Designing a minibinder against the Lmo0815 protein

How can a binder cover a patch of leucine and phenylalanine while accommodating the glutamates, lysines and other polar residues around it? Burying hydrocarbon is generally favorable, but taking water away from a polar group is costly unless it finds a new partner. This mostly helical site on the Lmo0815 protein poses that problem for an 86-residue minibinder.

Target sequence: MKDILRDIGVIARALDSISNIEFKELNLAKGQFIYLVRICENQGIIQEKLVDILKIDRTTASRAIKNLEKNGLIIKKQNKNNKKNKLLFPTEKGQQLYPLIIRENEYSNAVALKGFTEAEINMLTDALKKVKENIADDWLYVKKGNKRSY

Starting binder: DKLPERFVKSLPEKERKELKKYVDNYIRVAENPSSSSKEKIAAGGKILEVVFFGGGRKLIRRLVDYWLKDPKKFYKEVKKLKKALQ

Folding the sequences together gives this model.
Amino acid sequence: MKDILRDIGVIARALDSISNIEFKELNLAKGQFIYLVRICENQGIIQEKLVDILKIDRTTASRAIKNLEKNGLIIKKQNKNNKKNKLLFPTEKGQQLYPLIIRENEYSNAVALKGFTEAEINMLTDALKKVKENIADDWLYVKKGNKRSY
Amino acid sequence: DKLPERFVKSLPEKERKELKKYVDNYIRVAENPSSSSKEKIAAGGKILEVVFFGGGRKLIRRLVDYWLKDPKKFYKEVKKLKKALQ
Repeated sequence: MKDILRDIGVIARALDSISNIEFKELNLAKGQFIYLVRICENQGIIQEKLVDILKIDRTTASRAIKNLEKNGLIIKKQNKNNKKNKLLFPTEKGQQLYPLIIRENEYSNAVALKGFTEAEINMLTDALKKVKENIADDWLYVKKGNKRSY
Repeated sequence: DKLPERFVKSLPEKERKELKKYVDNYIRVAENPSSSSKEKIAAGGKILEVVFFGGGRKLIRRLVDYWLKDPKKFYKEVKKLKKALQ
């Protein structure tokens, strides 16, 4: 059976490295642009949901959200259903940075898919979605402190 | 300084025309007393986009910082771009 996990890891690290270099000049700290994108796409989202979507630790998420707020890119609003968890919204400034981040992402996607037919792209997209779904429950299981059986 | 002039000179004609369009629009909005803060921020954001993808790495850092923190300096910097585009 082929091992796809090393390639996924290299691709993810390479793309993250490129994006961090590109967005450094927008005064976004490493990784902060990812949170801004998800907040723009899911206005009213809470931090716990961002952690779930991004598969990232809570402390890292909290730090990124704090920095985005400090830089005037997001605001927190009162959550009527849970006073401990604020709802996250982009500011107008955050909204104006969103298309820049998306356009950079679109460029990287085009580079990555160079030479692929449309049929190959569709197959790849479906396969990656299935891989993600297969590991999502396992990630949550381990995150909750459970031990896997090897 | 010379960053706005050097950036404009480095731009291909298509991107220079696009930049001129957004610079002129921002100045019109910023100088209109009836314009909202939201309108000024949005108009400025279009300039940021052109500068960022036009390869203005040093200039974009200054513009974003001003755009986020100091609207008066942002306005002055955009005026330098307008002069360079003439």

All structures and outcomes here are computed predictions, with no affinity measurements behind them. Each design makes swaps in the baseline, the best binder so far, and is compared with it.

1. Problem: What follows from histidine in place of Trp67? Solution: The design ranks far lower, with no reliable bound arrangement. In the baseline, Trp67 on binder helix 4 lies against target Lys93, Gln96 and Leu97. The smaller, more polar histidine ring probably cannot cover that surface.

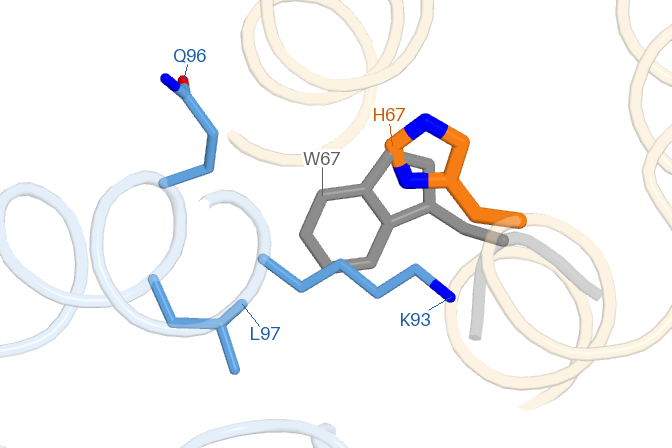
Histidine in place of Trp67, overlaid on the baseline pose, with the old side chain gray, the new one orange, and target Lys93, Gln96 and Leu97 blue. The close-ups each come from a single predicted structure, whose polar contacts are dashed; a bond that most other predictions lack is treated as absent in the text.

2. Problem: How does helix 3 fare with histidine in place of Lys38, glutamine in place of Ile41 and arginine in place of Glu49? Solution: The swaps are expected to hurt greatly, and placement becomes uncertain. Lys38 and Ile41 normally meet target Glu92, while Glu49 forms a salt bridge with target Arg103. Setting arginine against arginine is a plausible cause, though it is not tested alone.

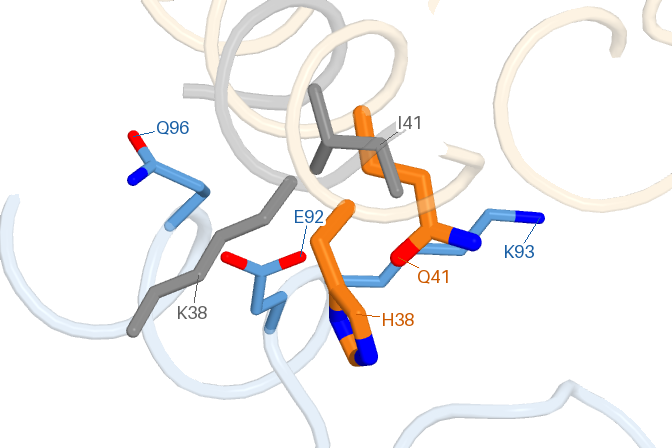
Glutamine in place of Ile41 and histidine in place of Lys38, with target Glu92, Lys93 and Gln96.

3. Problem: What does serine in place of Phe53 do? Solution: It ranks much lower, yielding no dependable complex. Phe53 on helix 3 rests on target Leu100 and Arg103, and a short, polar serine would likely leave their hydrocarbon uncovered.

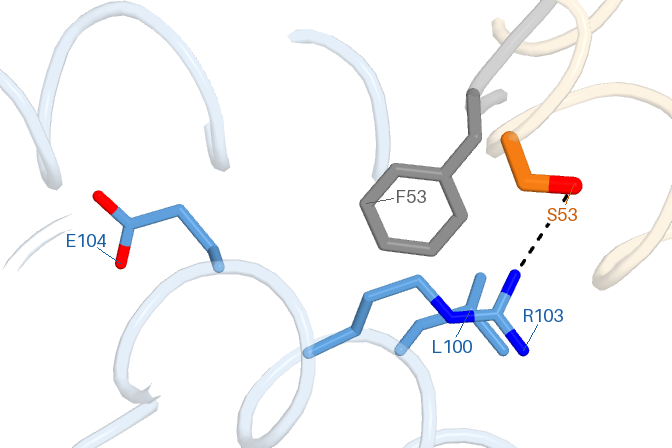
Serine in place of Phe53, with target Leu100, Arg103 and Glu104.

4. Problem: What about asparagine in place of neighboring Phe52? Solution: This ranks far lower, with no settled binding position. The original ring spans target Glu22, Phe23, Leu26 and Leu100, joining stretches distant in sequence. A small amide presumably lacks both the reach and the nonpolar surface.

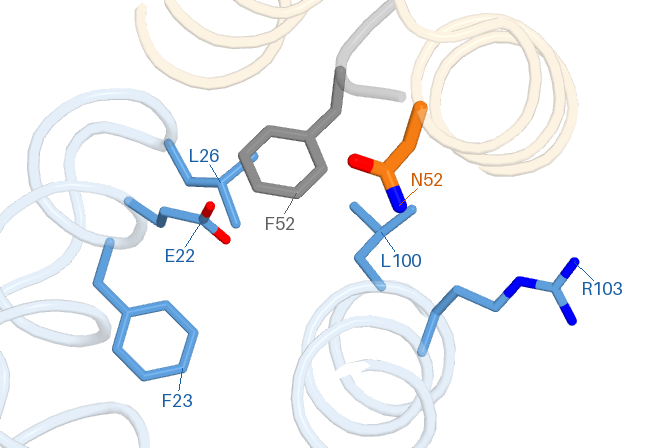
Asparagine in place of Phe52, with target Glu22, Phe23, Leu26, Leu100 and Arg103.

5. Problem: How do methionine in place of Ile41 and tyrosine in place of Phe53 perform? Solution: The pair is expected to hurt badly, and docking is unresolved. Tyrosine adds a hydroxyl to the ring beside target Leu100, while methionine puts a longer, flexible chain by target Glu92 and Lys93. Either could disturb the fit.

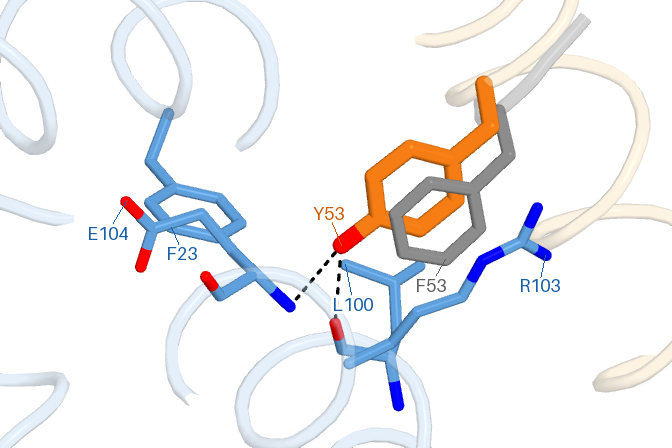
Tyrosine in place of Phe53, with target Phe23, Leu100, Arg103 and Glu104.

6. Problem: What comes of methionine in place of Arg57, leucine in place of Ile60 and asparagine in place of Leu68? Solution: The design ranks far lower and cannot be placed reliably. Arg57, in a binder loop, pairs with target Glu22; on helix 4, Ile60 meets target Glu25 and Leu68 meets target Lys93. Losing the charge pair or the leucine's packing may contribute.

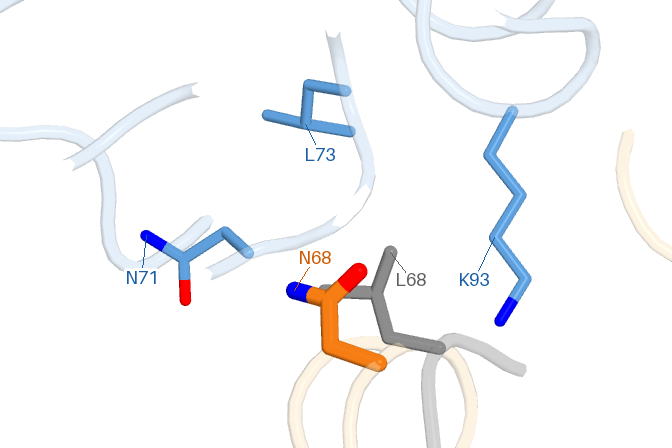
Asparagine in place of Leu68, with target Asn71, Leu73 and Lys93.

7. Problem: What does alanine in place of Gly45 do? Solution: It ranks higher and becomes the baseline. Glycine only grazes target Gln96, whereas alanine settles against it. The added methyl probably fills a small gap, and may also steady helix 3, since alanine favors helices more than glycine does.

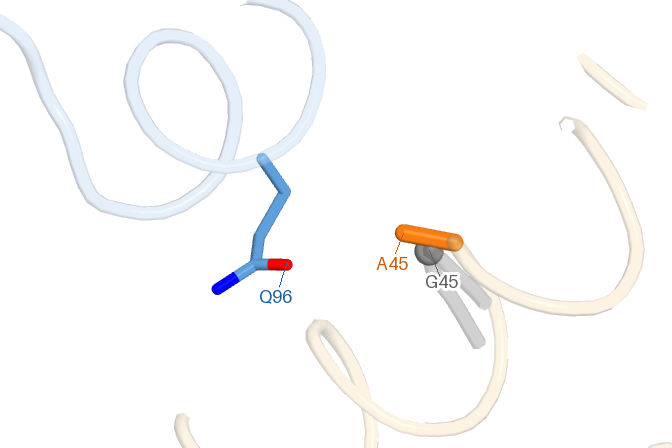
Alanine in place of Gly45, with target Gln96.

8. Problem: How do tyrosine in place of Phe52 and glutamine in place of Leu68 fare? Solution: They are expected to hurt, so the baseline stands. Tyr52 hydrogen-bonds to the backbone of target Glu22 but gives up packing against that residue and target Phe23. Gln68 keeps the backbone hydrogen bond to target Lys93 but loses the packing there. These losses seem to outweigh both the new bond and an added contact between binder Val64 and target Asn27.

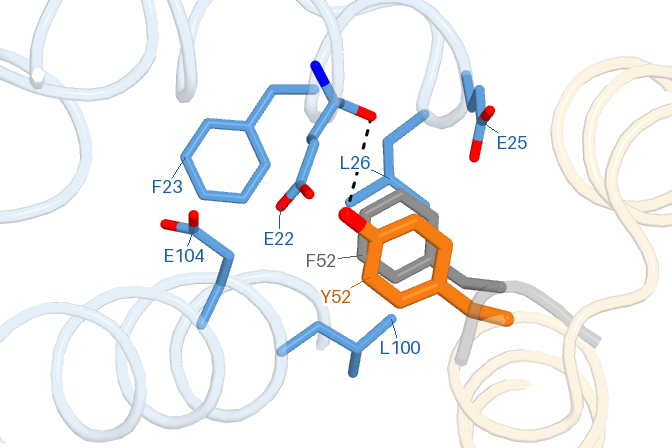
Tyrosine in place of Phe52, with target Glu22, Phe23, Glu25, Leu26, Leu100 and Glu104.

9. Problem: What follows from methionine in place of Ala45, lysine in place of Glu49 and glutamate in place of Arg61? Solution: The result ranks much lower, with no trustworthy pose. Lys49 would face target Arg103 and Glu61 would face target Glu25, suggesting repulsion at both sites. Methionine may also crowd target Gln96.

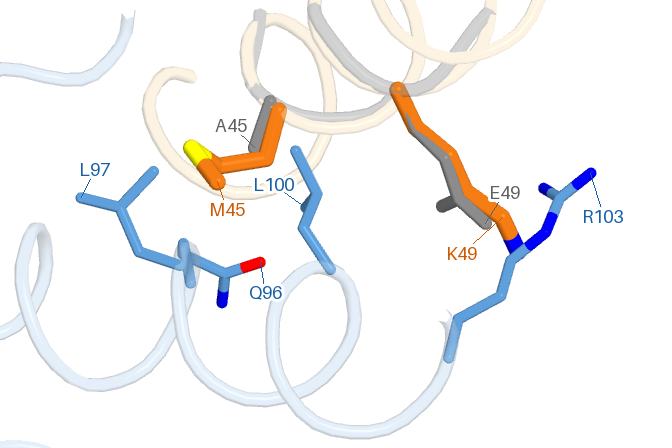
Lysine in place of Glu49 and methionine in place of Ala45, overlaid on the baseline pose with target Gln96, Leu97, Leu100 and Arg103.

10. Problem: What happens with threonine in place of each of Ile41, Ile60 and Arg61? Solution: The combination is expected to help, and all three swaps carry forward. Thr41 retains contact with target Glu92 and Lys93, while Thr60 keeps target Glu25 but releases target Leu26. Where Arg61 leans on target Glu25, Thr61 hydrogen-bonds to its backbone. Binder Phe52 also reaches that glutamate, and binder Trp67 gains a backbone hydrogen bond to target Lys93. Threonine's methyl and hydroxyl may suit these partly polar surroundings, but no single swap can take the credit.

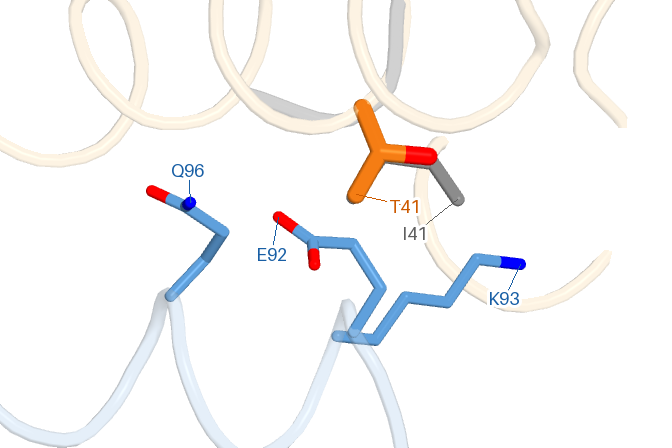
Threonine in place of Ile41, with target Glu92, Lys93 and Gln96.

11. Problem: How do arginine in place of Lys38, methionine in place of Thr60 and asparagine in place of Thr61 perform? Solution: They rank far lower, leaving the complex uncertain. Larger side chains may spoil the fit the threonines make at target Glu25, although arginine's broader tip beside target Glu92 could also matter.

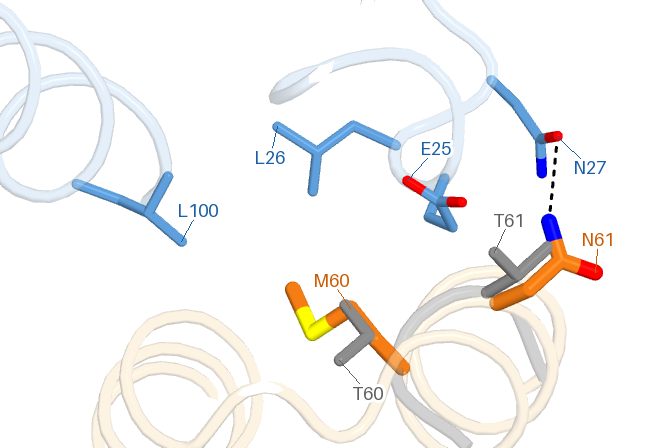
Methionine in place of Thr60 and asparagine in place of Thr61, with target Glu25, Leu26, Asn27 and Leu100.

12. Problem: What about asparagine in place of Leu48 and isoleucine in place of Thr61? Solution: These swaps are expected to hurt severely, and no clear binding mode emerges. Isoleucine has no hydroxyl to offer the backbone of target Glu25. Leu48 only brushes target Leu100, but replacing it with asparagine might weaken helix 3.

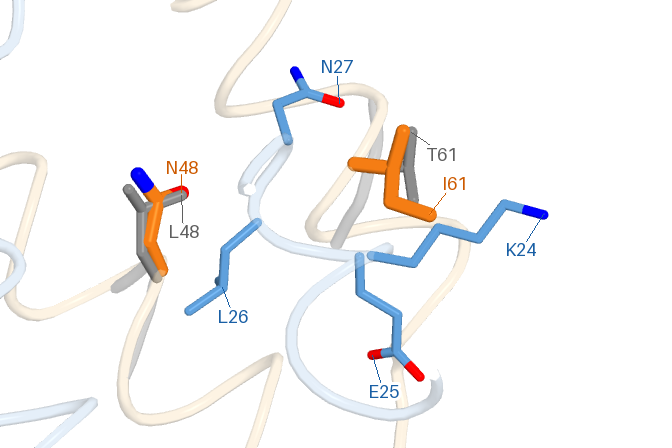
Isoleucine in place of Thr61 and asparagine in place of Leu48, overlaid on the baseline pose with target Lys24, Glu25, Leu26 and Asn27.

13. Problem: What comes of glutamate in place of Ala45, histidine in place of Asp65 and serine in place of Leu68? Solution: The design ranks much lower, its placement unreliable. Glutamate may be too large beside target Gln96, and serine too small to cover target Lys93. Asp65 hardly meets target Asn27, so histidine's part is unclear.

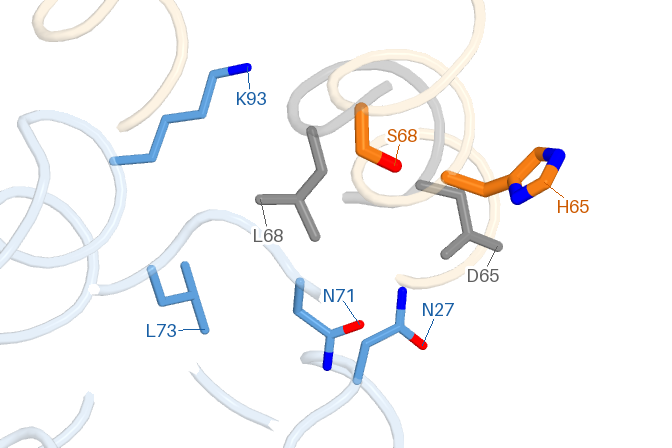
Serine in place of Leu68 and histidine in place of Asp65, overlaid on the baseline pose with target Asn27, Asn71, Leu73 and Lys93.

14. Problem: How do arginine in place of Glu5 and asparagine in place of Asp65 fare? Solution: Together they rank higher and enter the baseline. On helix 4, Asn65 turns a glancing contact with target Asn27 into a hydrogen bond, plausibly because an amide can donate as well as accept. Position 5 on helix 1 has no lasting target contact either way, though an indirect contribution remains possible.

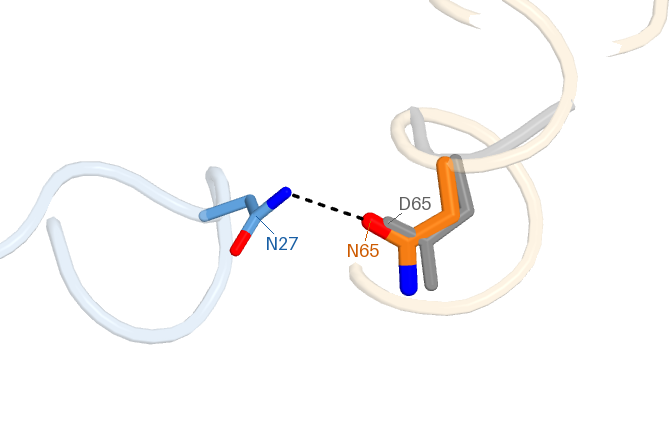
Asparagine in place of Asp65, with target Asn27.

15. Problem: What follows from tyrosine in place of Phe52 and glutamate in place of Lys69? Solution: This pair ranks far lower, without a credible bound structure. Phe52 now covers target Glu22, Phe23, Glu25 and Leu26, where a hydroxyl may fit poorly, as design 8 suggests. Lys69 only skims target Asn71, but its charge reversal could add to the harm.

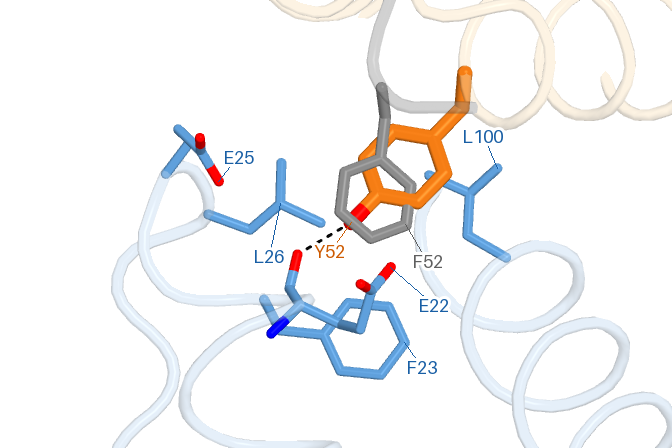
Tyrosine in place of Phe52, with target Glu22, Phe23, Glu25, Leu26 and Leu100.

16. Problem: What happens with alanine in place of Pro4, leucine in place of Glu18 and aspartate in place of Asn65? Solution: The swaps are expected to hurt and are not kept. The hydrogen bond to target Asn27 disappears, as does the backbone bond from binder Trp67 to target Lys93. Positions 4 and 18 make no steady target contact, which strengthens the case for Asn65 without proving it.

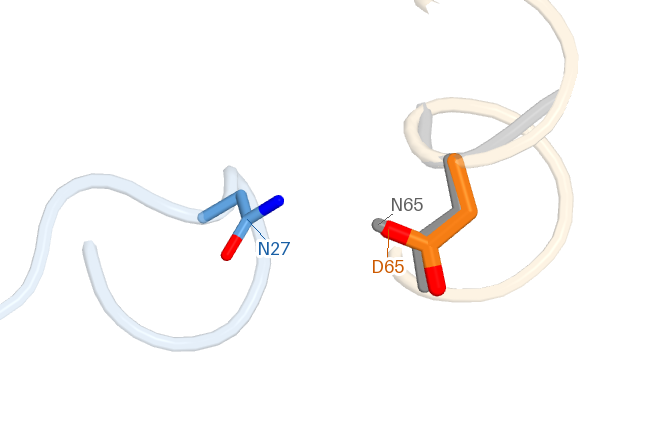
Aspartate in place of Asn65, with target Asn27.

17. Problem: How does helix 5 fare with glutamate in place of Pro71 and methionine in place of Lys79? Solution: The design ranks far lower, and its docking is uncertain. Neither original residue holds onto the target, so contacts do not explain the result; an effect on the binder's fold is possible.

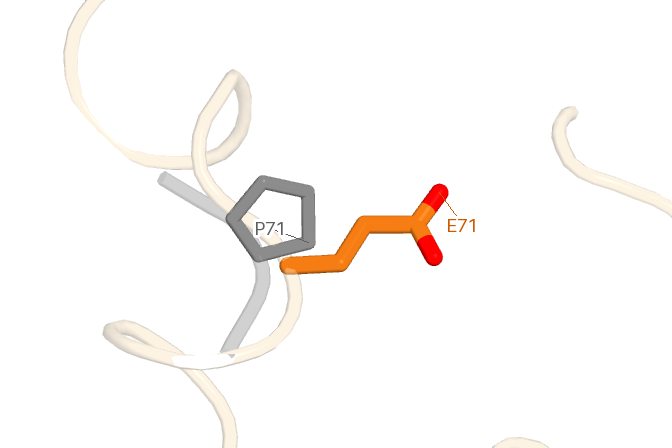
Glutamate in place of Pro71, overlaid on the baseline pose, with no target residue near enough to draw.

Design 14 is the best overall, ranking far higher than the start, with a confidently predicted interface. It carries Arg5, Thr41, Ala45, Thr60, Thr61 and Asn65.

Final binder: DKLPRRFVKSLPEKERKELKKYVDNYIRVAENPSSSSKEKTAAGAKILEVVFFGGGRKLTTRLVNYWLKDPKKFYKEVKKLKKALQ

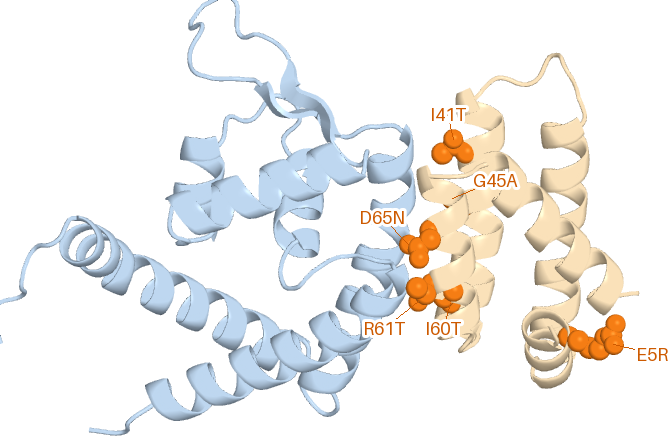
The final complex, with the target pale blue, the binder pale orange and side chains that differ from the start as orange spheres.

The predictions favor a binder built around large aromatic side chains: Phe52 against target Phe23 and Leu26, Phe53 against target Leu100 and Arg103, and Trp67 across target Lys93, Gln96 and Leu97. Beside them, binder Val64 and Leu68 extend the nonpolar surface, and the small methyl of Ala45 suits target Gln96.

Around that center, they favor compact polar residues, though this evidence comes from combined swaps: threonine at binder positions 41, 60 and 61, the last bonding to the backbone of target Glu25, and Asn65 for target Asn27. The best model also keeps complementary charges, with Lys38 against target Glu92, Glu49 paired with target Arg103, and Arg57 now paired with target Glu25 rather than Glu22.

The clearest thing to avoid is trading an aromatic anchor for something smaller and more polar. Designs that add a hydroxyl to either phenylalanine, enlarge Ala45, make Leu68 polar, replace Thr61 or reverse the charge of Glu49 also rank lower, although each carries other swaps too.